Design review of an antibody Fv against a Croceicoccus thioesterase domain-containing protein

Target sequence: MTWTIGAADHFVGSVLGRLFVRAESDGCARVRLEPLEHHRNVNGVYHGGAILSLIDSAIFPATMLLTGKTDLNVATIDLQTQFVAPGDLDRPLDALVTLTRETGRMTFTRGVVVQDDDVVASFTALQRKIAG

Starting Fv: VH: DVQLQESGPSLVKPSQTLSLTCSVTGDSVSKGYWSWIRKFPGNRLEYMGYVFPLGAVSYNPSLKSRISITRDTSKNQYYLDLNSVTTEDTATYYCANTPRGYWGQGTLVTVSA VL: DIVLTQSPATLSVTPGNSVSLSCRASQSVRMSLHWYQQKSHESPRLLIKYRKKLMSGIPSRFSGSGSGTDFTLSINSVETEDFGMYFCQQDGGSPRTFGGGTKLEIK

Modelled complex:
């Protein structure tokens, strides 16, 4: 199942546009950003801030998809990202998100951002569950 | 130059497991997307599934109860196992890295009593 | 599953003329539509990714257009080596699917 996030007047919609979320496999969610011209940096590739924003925006819906919990609410405590290669605007970016562990109070996630086979970034993240 | 080559039996009996190997040279199976695709008589192509970064696999739901795709990074190979085959599984089987456009030559597997 | 419907099923053309091959998706695949060629006794050959990105080594007489649900592969001035099957493939939805193909044959 594919759904979209990034409606209208929120940060994601204004900065990134729509994000497309689906299960890629058992245990991996894919969150796709399709290129828009304002994602371009001065060197003509994806802005690092757009890549960071994709990662941050992808974690919550990916966690919902991977846990099957539609009422899960989380706050990001930690996000660490390594930029491995520039992203070209001829192709979408895919955040491939896995859930390393879910505890009663925390979720631990990690993944990569890719374009096809090309790794653009890697990341790890920690979220705290918050009361709805 | 990246090369992929399928190997395995050309004839399999119904109800048995079809097992194929893809040998890869010039690139690592530990990175990227490595797929199995089959072409039925009549030119219909089916994307069966793939392994991808982070060691995960994605299967076509129509095959999910019967298919397994695994890899061995030390041999730089990846594998298809398709259980409980019927004559409807007769096809030419390809291994491929579709994002980069690399395909094996294909191997015809016939399922027949 | 997202169904890709290719038309026509067979297209006969005299070398030197131009052709267009259609691929229509049952639901939007946005930009995620790719084109392959397969000649007799050969493996599929990737021609175009993401609707219009021509792969390295593919002649410039090939081009692609479209988005969403309607996509076109165009071949300007068809050459004899272009005859064969053409398939579209999508990865905008899961599972990944192929079209039924268009056979390009000599008139």
């Amino acid at each position: 199942m594919t759904w979209t996030i990034g409606a209208a007047d929120h940060f994601v919609g204004s900065v990134l546009g729509r994000l497309f979320v689906r299960a890629e496999s058992d245990g991996c969610a894919r969150v796709r950003l399709e290129p828009l011209e304002h994602h371009r940096n001065v060197n003509g590739v994806y802005h690092g801030g757009a890549i960071l924003s994709l990662i941050d925006s992808a974690i919550f819906p990916a966690t919902m998809l991977l846990t099957g919990k539609t009422d899960l609410n989380v706050a990001t405590i930690d996000l660490q990202t390594q930029f491995v290669a520039p992203g070209d605007l001829d192709r979408p970016l895919d955040a491939l998100v896995t859930l390393t562990r879910e505890t009663g109070r925390m979720t631990f996630t990690r993944g990569v951002v890719v374009q096809d086979d090309d790794v653009v970034a890697s990341f790890t993240a920690l979220q705290r569950k918050i009361a709805g | 130059d990246v090369q992929l080559q399928e190997s395995g039996p050309s004839l399999v009996k119904p109800s048995q497991t079809l097992s194929l190997t893809c040998s890869v040279t010039g690139d690592s199976v530990s990175k990227g997307y490595w797929s199995w695709i089959r072409k039925f008589p009549g030119n219909r192509l089916e994307y069966m599934g793939y392994v991808f970064p982070l060691g995960a696999v994605s299967y076509n739901p129509s095959l999910k109860s019967r298919i397994s795709i695994t890899r061995d990074t030390s041999k730089n190979q990846y594998y298809l196992d398709l259980n409980s085959v019927t004559t409807e599984d007769t096809a030419t089987y390809y291994c491929a890295n579709t994002p980069r456009g690399y395909w094996g030559q294909g191997t015809l597997v016939t399922v027949s009593a | 599953d997202i169904v890709l419907t290719q038309s026509p099923a067979t297209l006969s053309v005299t070398p030197g003329n131009s052709v267009s091959l259609s691929c229509r998706a049952s639901q939007s695949v946005r930009m995620s539509l790719h084109w392959y060629q397969q000649k007799s006794h050969e493996s599929p050959r990737l021609l175009i990714k993401y609707r219009k990105k021509l792969m390295s080594g593919i002649p410039s007489r090939f081009s692609g257009s479209g988005s969403g649900t309607d996509f076109t592969l165009s071949i300007n001035s068809v050459e004899t080596e272009d005859f064969g099957m053409y398939f579209c493939q999508q990865d905008g939805g899961s599972p990944r699917t192929f079209g039924g193909g268009t056979k390009l044959e000599i008139k």

The site is a stretch of target strands and neighboring loops. The strands present a basic cluster, Arg22, Arg30 and Arg32, along with Glu24 and the nonpolar Phe20 and Leu96. The loops supply Glu34, Arg91, Pro92 and the start of an acidic run, Asp116, Asp117 and Asp118. Every structure and binding outcome here is computed, not measured.

Antibody residues are labeled heavy or light and numbered sequentially along each chain; residues without a chain label are the target's. Each variant is built on the incumbent, the best design so far, and compared with it.

1. Light D91T, according to the model, likely diminishes binding severely. In CDR-L3, light Asp91 forms a salt bridge with Arg32, and its backbone hydrogen-bonds to Arg22 and Arg30. The variant has no reliable pose. Threonine is neutral and branched, so it may both leave the basic cluster without a countercharge and disturb the loop.

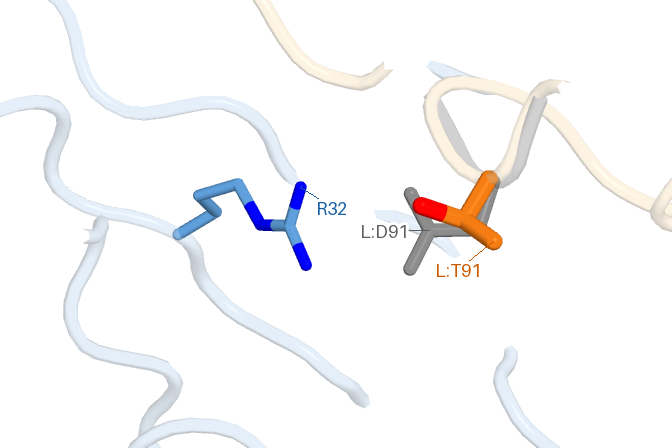
Light D91T near Arg32, overlaid on the earlier pose, with the old side chain gray, the new one orange and target residues blue. Throughout, dashed lines are the polar contacts of just the one model drawn; the text goes by what most predictions agree on, which may be fewer bonds.

2. If heavy Y50E/L54I/N97Q is applied, predicted binding falls steeply. Heavy Tyr50, in CDR-H2, hydrogen-bonds to Glu24, whereas glutamate finds no lasting partner and may be repelled. Heavy Ile54 keeps the leucine's contact with Val112 but trades Leu96 for Thr98, and heavy Gln97 still bonds to Asp117. Heavy Tyr33 and heavy Phe52 also lose contacts. Position 50 is a plausible cause, but is not isolated here.

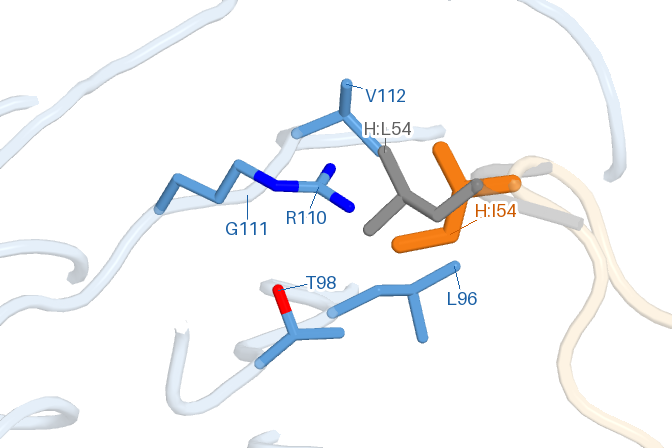
Heavy L54I with Leu96, Thr98 and Val112.

3. Heavy G32W/N97Y with light K49Y probably makes a much worse binder. Heavy Gly32 only grazes Asp117, heavy Asn97 hydrogen-bonds to it, and light Lys49, in the framework, pairs with Asp116. No dependable pose emerges. Three aromatic rings may crowd this acidic loop while removing a favorable charge, though their effects cannot be separated.

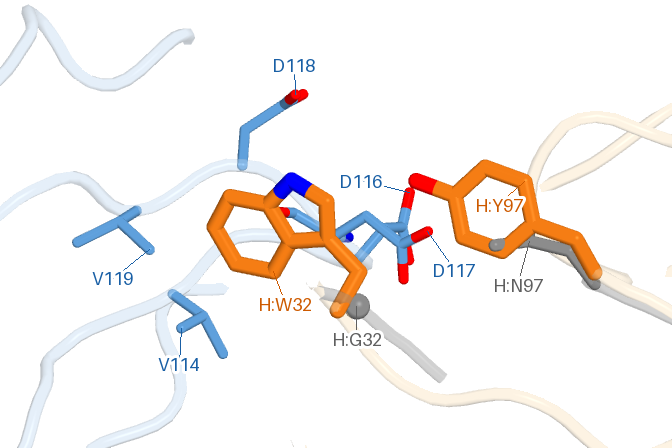
Heavy G32W/N97Y near Asp116, Asp117 and Asp118, overlaid on the earlier pose.

4. Light Y50E renders the modelled Fv far less sticky toward the target. The CDR-L2 tyrosine rests against Arg91, Pro92 and Asp116 and hydrogen-bonds to that aspartate. With glutamate, the model cannot settle on a pose. Losing the ring and placing a negative charge beside Asp116 could both contribute.

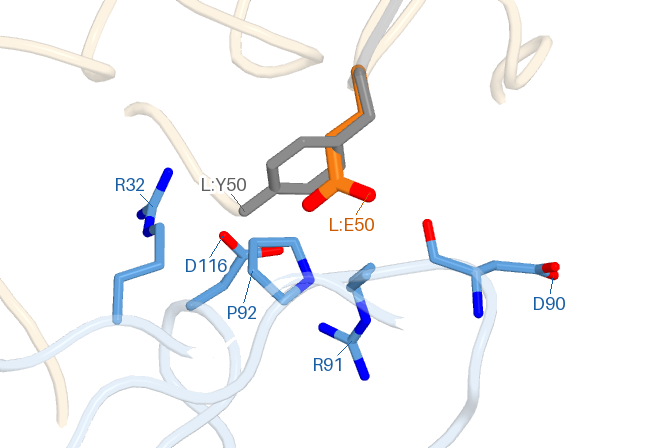
Light Y50E near Arg91, Pro92 and Asp116, overlaid on the earlier pose.

5. Introducing heavy S58G with light Y50S/G93L sharply lowers predicted affinity. In the incumbent, heavy Ser58 bonds to the Glu24 backbone, the backbone of light Gly93 bonds to Arg22, and light Tyr50 covers Arg91, Pro92 and Asp116. The variant's placement is uncertain, and with three loops altered no single mutation can be blamed.

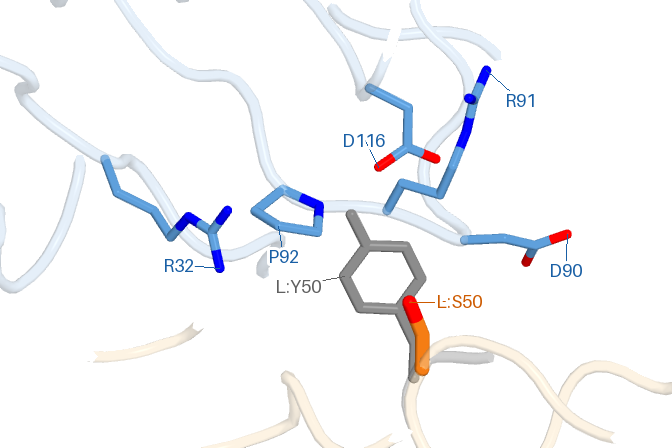
Light Y50S near Arg91, Pro92 and Asp116, overlaid on the earlier pose.

6. With heavy Y50L in place, the Fv is expected to trail the incumbent by a wide margin. Leucine cannot make the tyrosine's hydrogen bond to Glu24, and no trustworthy pose results. Since it adds no charge, the loss of the hydroxyl, the ring or both appears sufficient to do the damage.

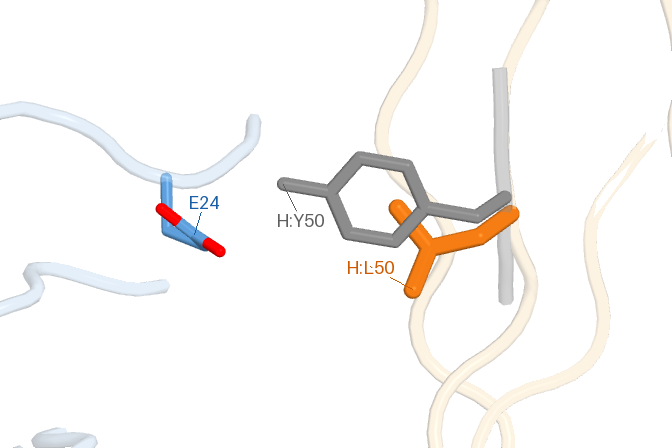
Heavy Y50L near Glu24, overlaid on the earlier pose.

7. Light Y50S alone, the model says, likely weakens binding greatly, which could by itself account for variant 5. The pose is again unresolved. Serine keeps a hydroxyl but is probably too short to reach Asp116 or cover Arg91 and Pro92. Together with variant 4, this suggests that the ring's size and reach matter.

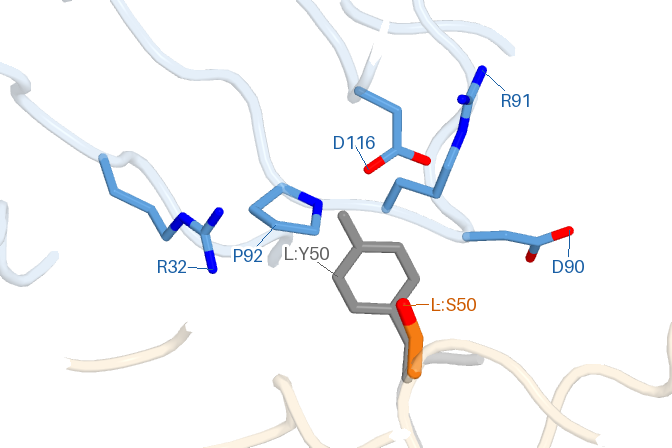
Light Y50S as a single mutation near Arg91, Pro92 and Asp116, overlaid on the earlier pose.

8. If light S32I is applied, computed binding drops a long way. This CDR-L1 serine hydrogen-bonds to Arg32, and the isoleucine variant has no well-defined pose. A larger, nonpolar side chain offers the arginine no bonding partner and may crowd it.

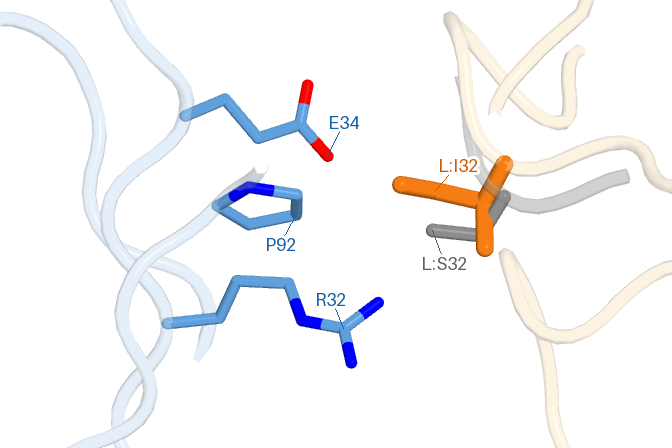
Light S32I with Arg32, Glu34 and Pro92.

9. Light G93S probably makes a worse binder. The glycine's backbone hydrogen bond to Arg22 disappears, and serine merely brushes Thr2 and Arg22. That bond may be the cost, although one substitution does not show that the position needs glycine.

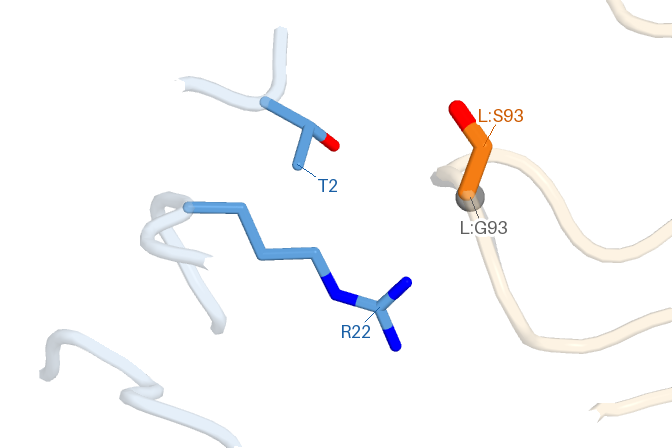
Light G93S with Thr2 and Arg22.

10. Heavy Y33F/F52G with light G93N renders the modelled Fv stickier, and this variant becomes the incumbent. Heavy Phe33, in CDR-H1, preserves the tyrosine's packing on Asp116 and backbone bond to Asp117. Heavy Gly52 gives up the ring's contacts with Glu24, Ser25, Cys28 and Leu96, while heavy Pro53 now meets Leu96. Light Asn93, like serine, only skims Thr2 and Arg22. Light Asp91 loses its bond to Arg30, and light Arg96 now lies near that arginine instead of Arg22. These contacts do not explain the gain, and no one mutation can take the credit.

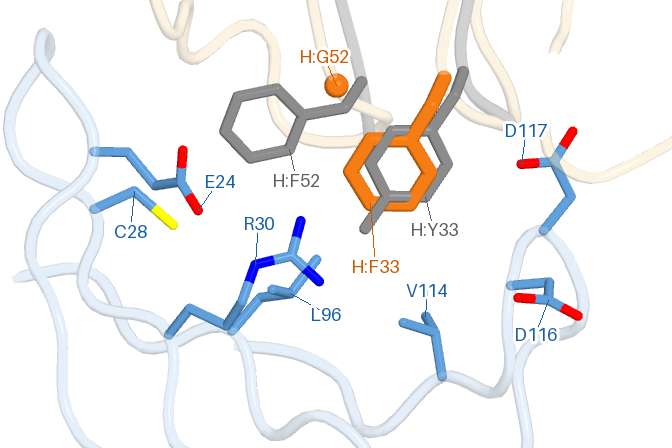
Heavy Y33F/F52G with Glu24, Cys28, Leu96, Asp116 and Asp117.

11. Introducing heavy P99N raises predicted affinity, and the mutation is carried forward. In CDR-H3, asparagine retains the proline's packing against Asp116 and Asp117 and adds a hydrogen bond to Asp117. Proline has no donor to offer a carboxylate, so the new bond plausibly explains the gain, even as heavy Pro53 leaves Leu96.

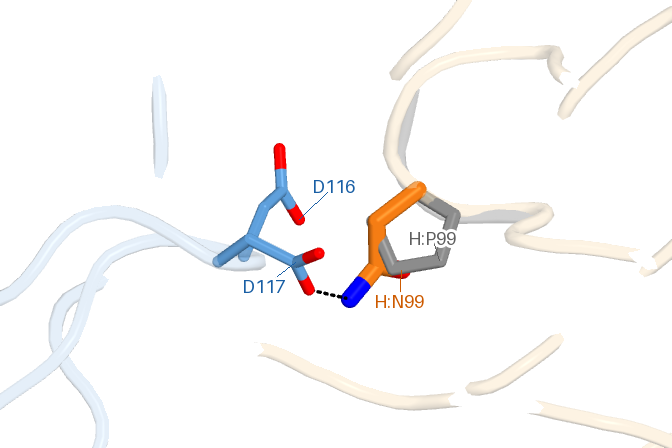
Heavy P99N with Asp116 and Asp117.

12. With heavy N97R and light D91S/N93R in place, the Fv is predicted to fall far short of the incumbent. The pose shifts, and neither arginine finds a stable partner. Lost bonds include heavy Asn97 to Asp117, light Asn93 to Thr2 (present in the incumbent) and heavy Tyr50 to Glu24. Light Ser91 bonds to Asp116, where the aspartate's backbone had engaged Arg22. Making CDR-L3 more positive beside the basic cluster may be responsible, but the mutations are not tested separately.

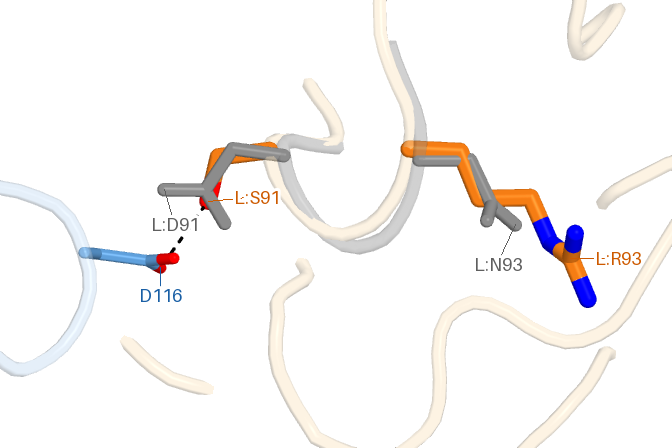
Light D91S/N93R with Asp116, with the earlier Fv overlaid on the new pose.

13. Light S94W, by the model's account, likely enhances binding, and it joins the incumbent. Serine hardly reaches Arg22, whereas tryptophan lies against it; a broad aromatic face suits arginine's flat, charged end. Heavy Phe33 also gains Arg30 and Leu96, and heavy Tyr50 gains a bond to Arg22. Several contacts lapse, including the bond from the light Asp91 backbone to Arg22, so the benefit may reflect a wider readjustment.

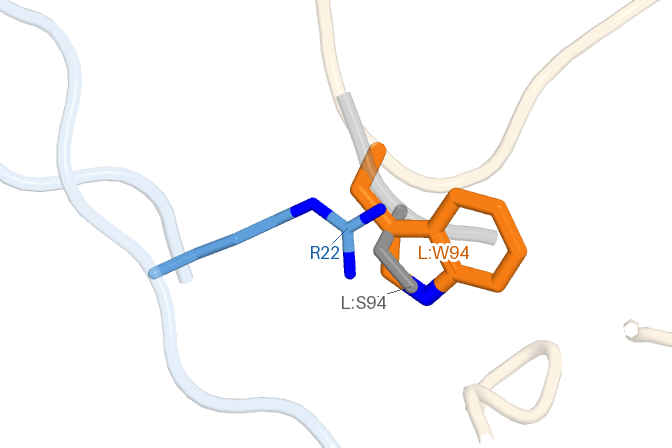
Light S94W with Arg22.

14. If heavy Y50F/S58E and light K53E are applied, expected binding plunges. Heavy Tyr50 by now hydrogen-bonds to Arg22, Glu24 and Arg30, and phenylalanine lacks its hydroxyl. Heavy Ser58 bonds to Arg22, while light Lys53 forms a salt bridge with Asp90, which glutamate would repel. No credible pose remains, and any of the three mutations could contribute.

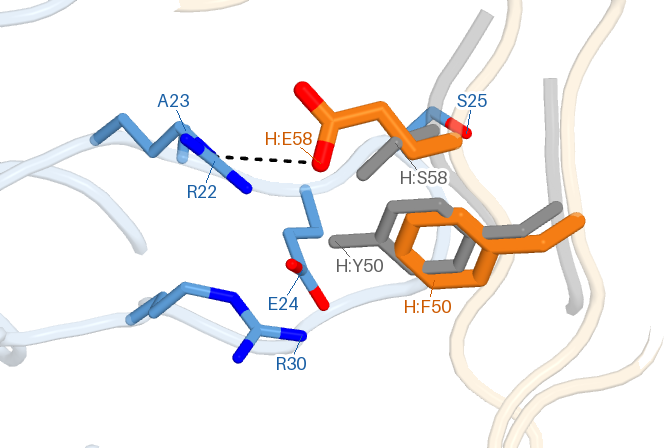
Heavy Y50F/S58E with Arg22, Glu24 and Arg30.

15. Light R30K probably makes a poorer binder. The CDR-L1 arginine contacts Phe20 and forms a salt bridge with Glu34. Lysine still touches Glu34 but loses both the bridge and Phe20, and a new bond from heavy Ser58 to Glu24 does not compensate. Arginine's reach and flat shape appear to matter beyond its charge.

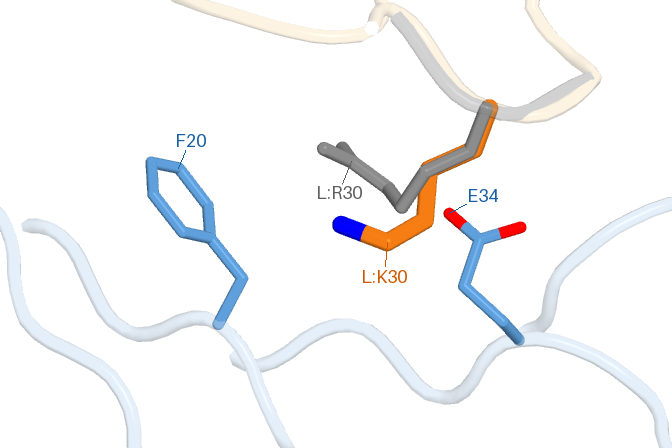
Light R30K with Phe20 and Glu34.

16. Light Y50H leaves the modelled Fv less sticky, though the loss is milder than with glutamate or serine in the earlier background. Histidine keeps the Arg91 contact and the bond to Asp116 but misses Pro92. Light Lys53 also loses its bridge to Asp90, and heavy Phe33 its contact with Asp116. The smaller ring seems to do only part of tyrosine's job.

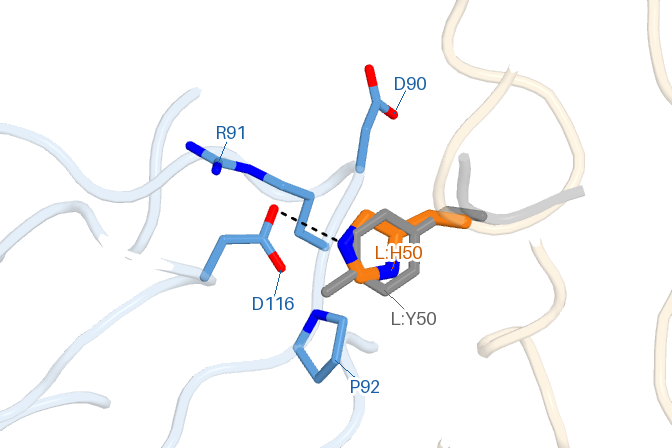
Light Y50H with Asp90, Arg91, Pro92 and Asp116.

The best design overall is variant 13, carrying heavy Y33F/F52G/P99N and light G93N/S94W. It is predicted to bind far better than the starting Fv, and its interface is modelled with confidence.

Final Fv: VH: DVQLQESGPSLVKPSQTLSLTCSVTGDSVSKGFWSWIRKFPGNRLEYMGYVGPLGAVSYNPSLKSRISITRDTSKNQYYLDLNSVTTEDTATYYCANTNRGYWGQGTLVTVSA VL: DIVLTQSPATLSVTPGNSVSLSCRASQSVRMSLHWYQQKSHESPRLLIKYRKKLMSGIPSRFSGSGSGTDFTLSINSVETEDFGMYFCQQDGNWPRTFGGGTKLEIK

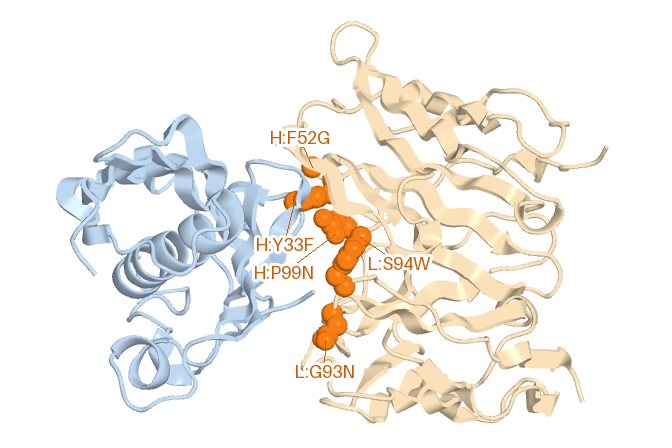
The whole final complex, with the target pale blue, the Fv pale orange and side chains that differ from the start as orange spheres.

The predictions favor tyrosine at position 50 of both chains, where a ring and a hydroxyl work together: light Tyr50 against Arg91, Pro92 and Asp116, and heavy Tyr50 among Arg22, Glu24 and Arg30. At the basic cluster they favor an aromatic face from light Trp94, a small polar side chain from light Ser32, and an acid at light 91, although the final model shows only a backbone bond there. Light 30 does better with arginine than lysine against Phe20 and Glu34.

Along the acidic run, the models favor hydrogen-bond donors and positive charge. Heavy Asn97 and heavy Asn99 bond to Asp117, heavy Arg100 bridges to Asp117 and Asp118, and light Lys49 pairs with Asp116, while light Lys53 meets Asp90 nearby. Of these, only heavy Asn99 is supported by a single mutation. Heavy Phe33 supplies packing across Leu96 and Val114, and heavy 52 can do without its ring, at least alongside the other mutations of variant 10.

The predictions argue against shrinking or acidifying either tyrosine, or putting a bulky nonpolar residue at light 32. More tentatively, they discourage aromatic crowding of the acidic loop and extra positive charge in CDR-L3.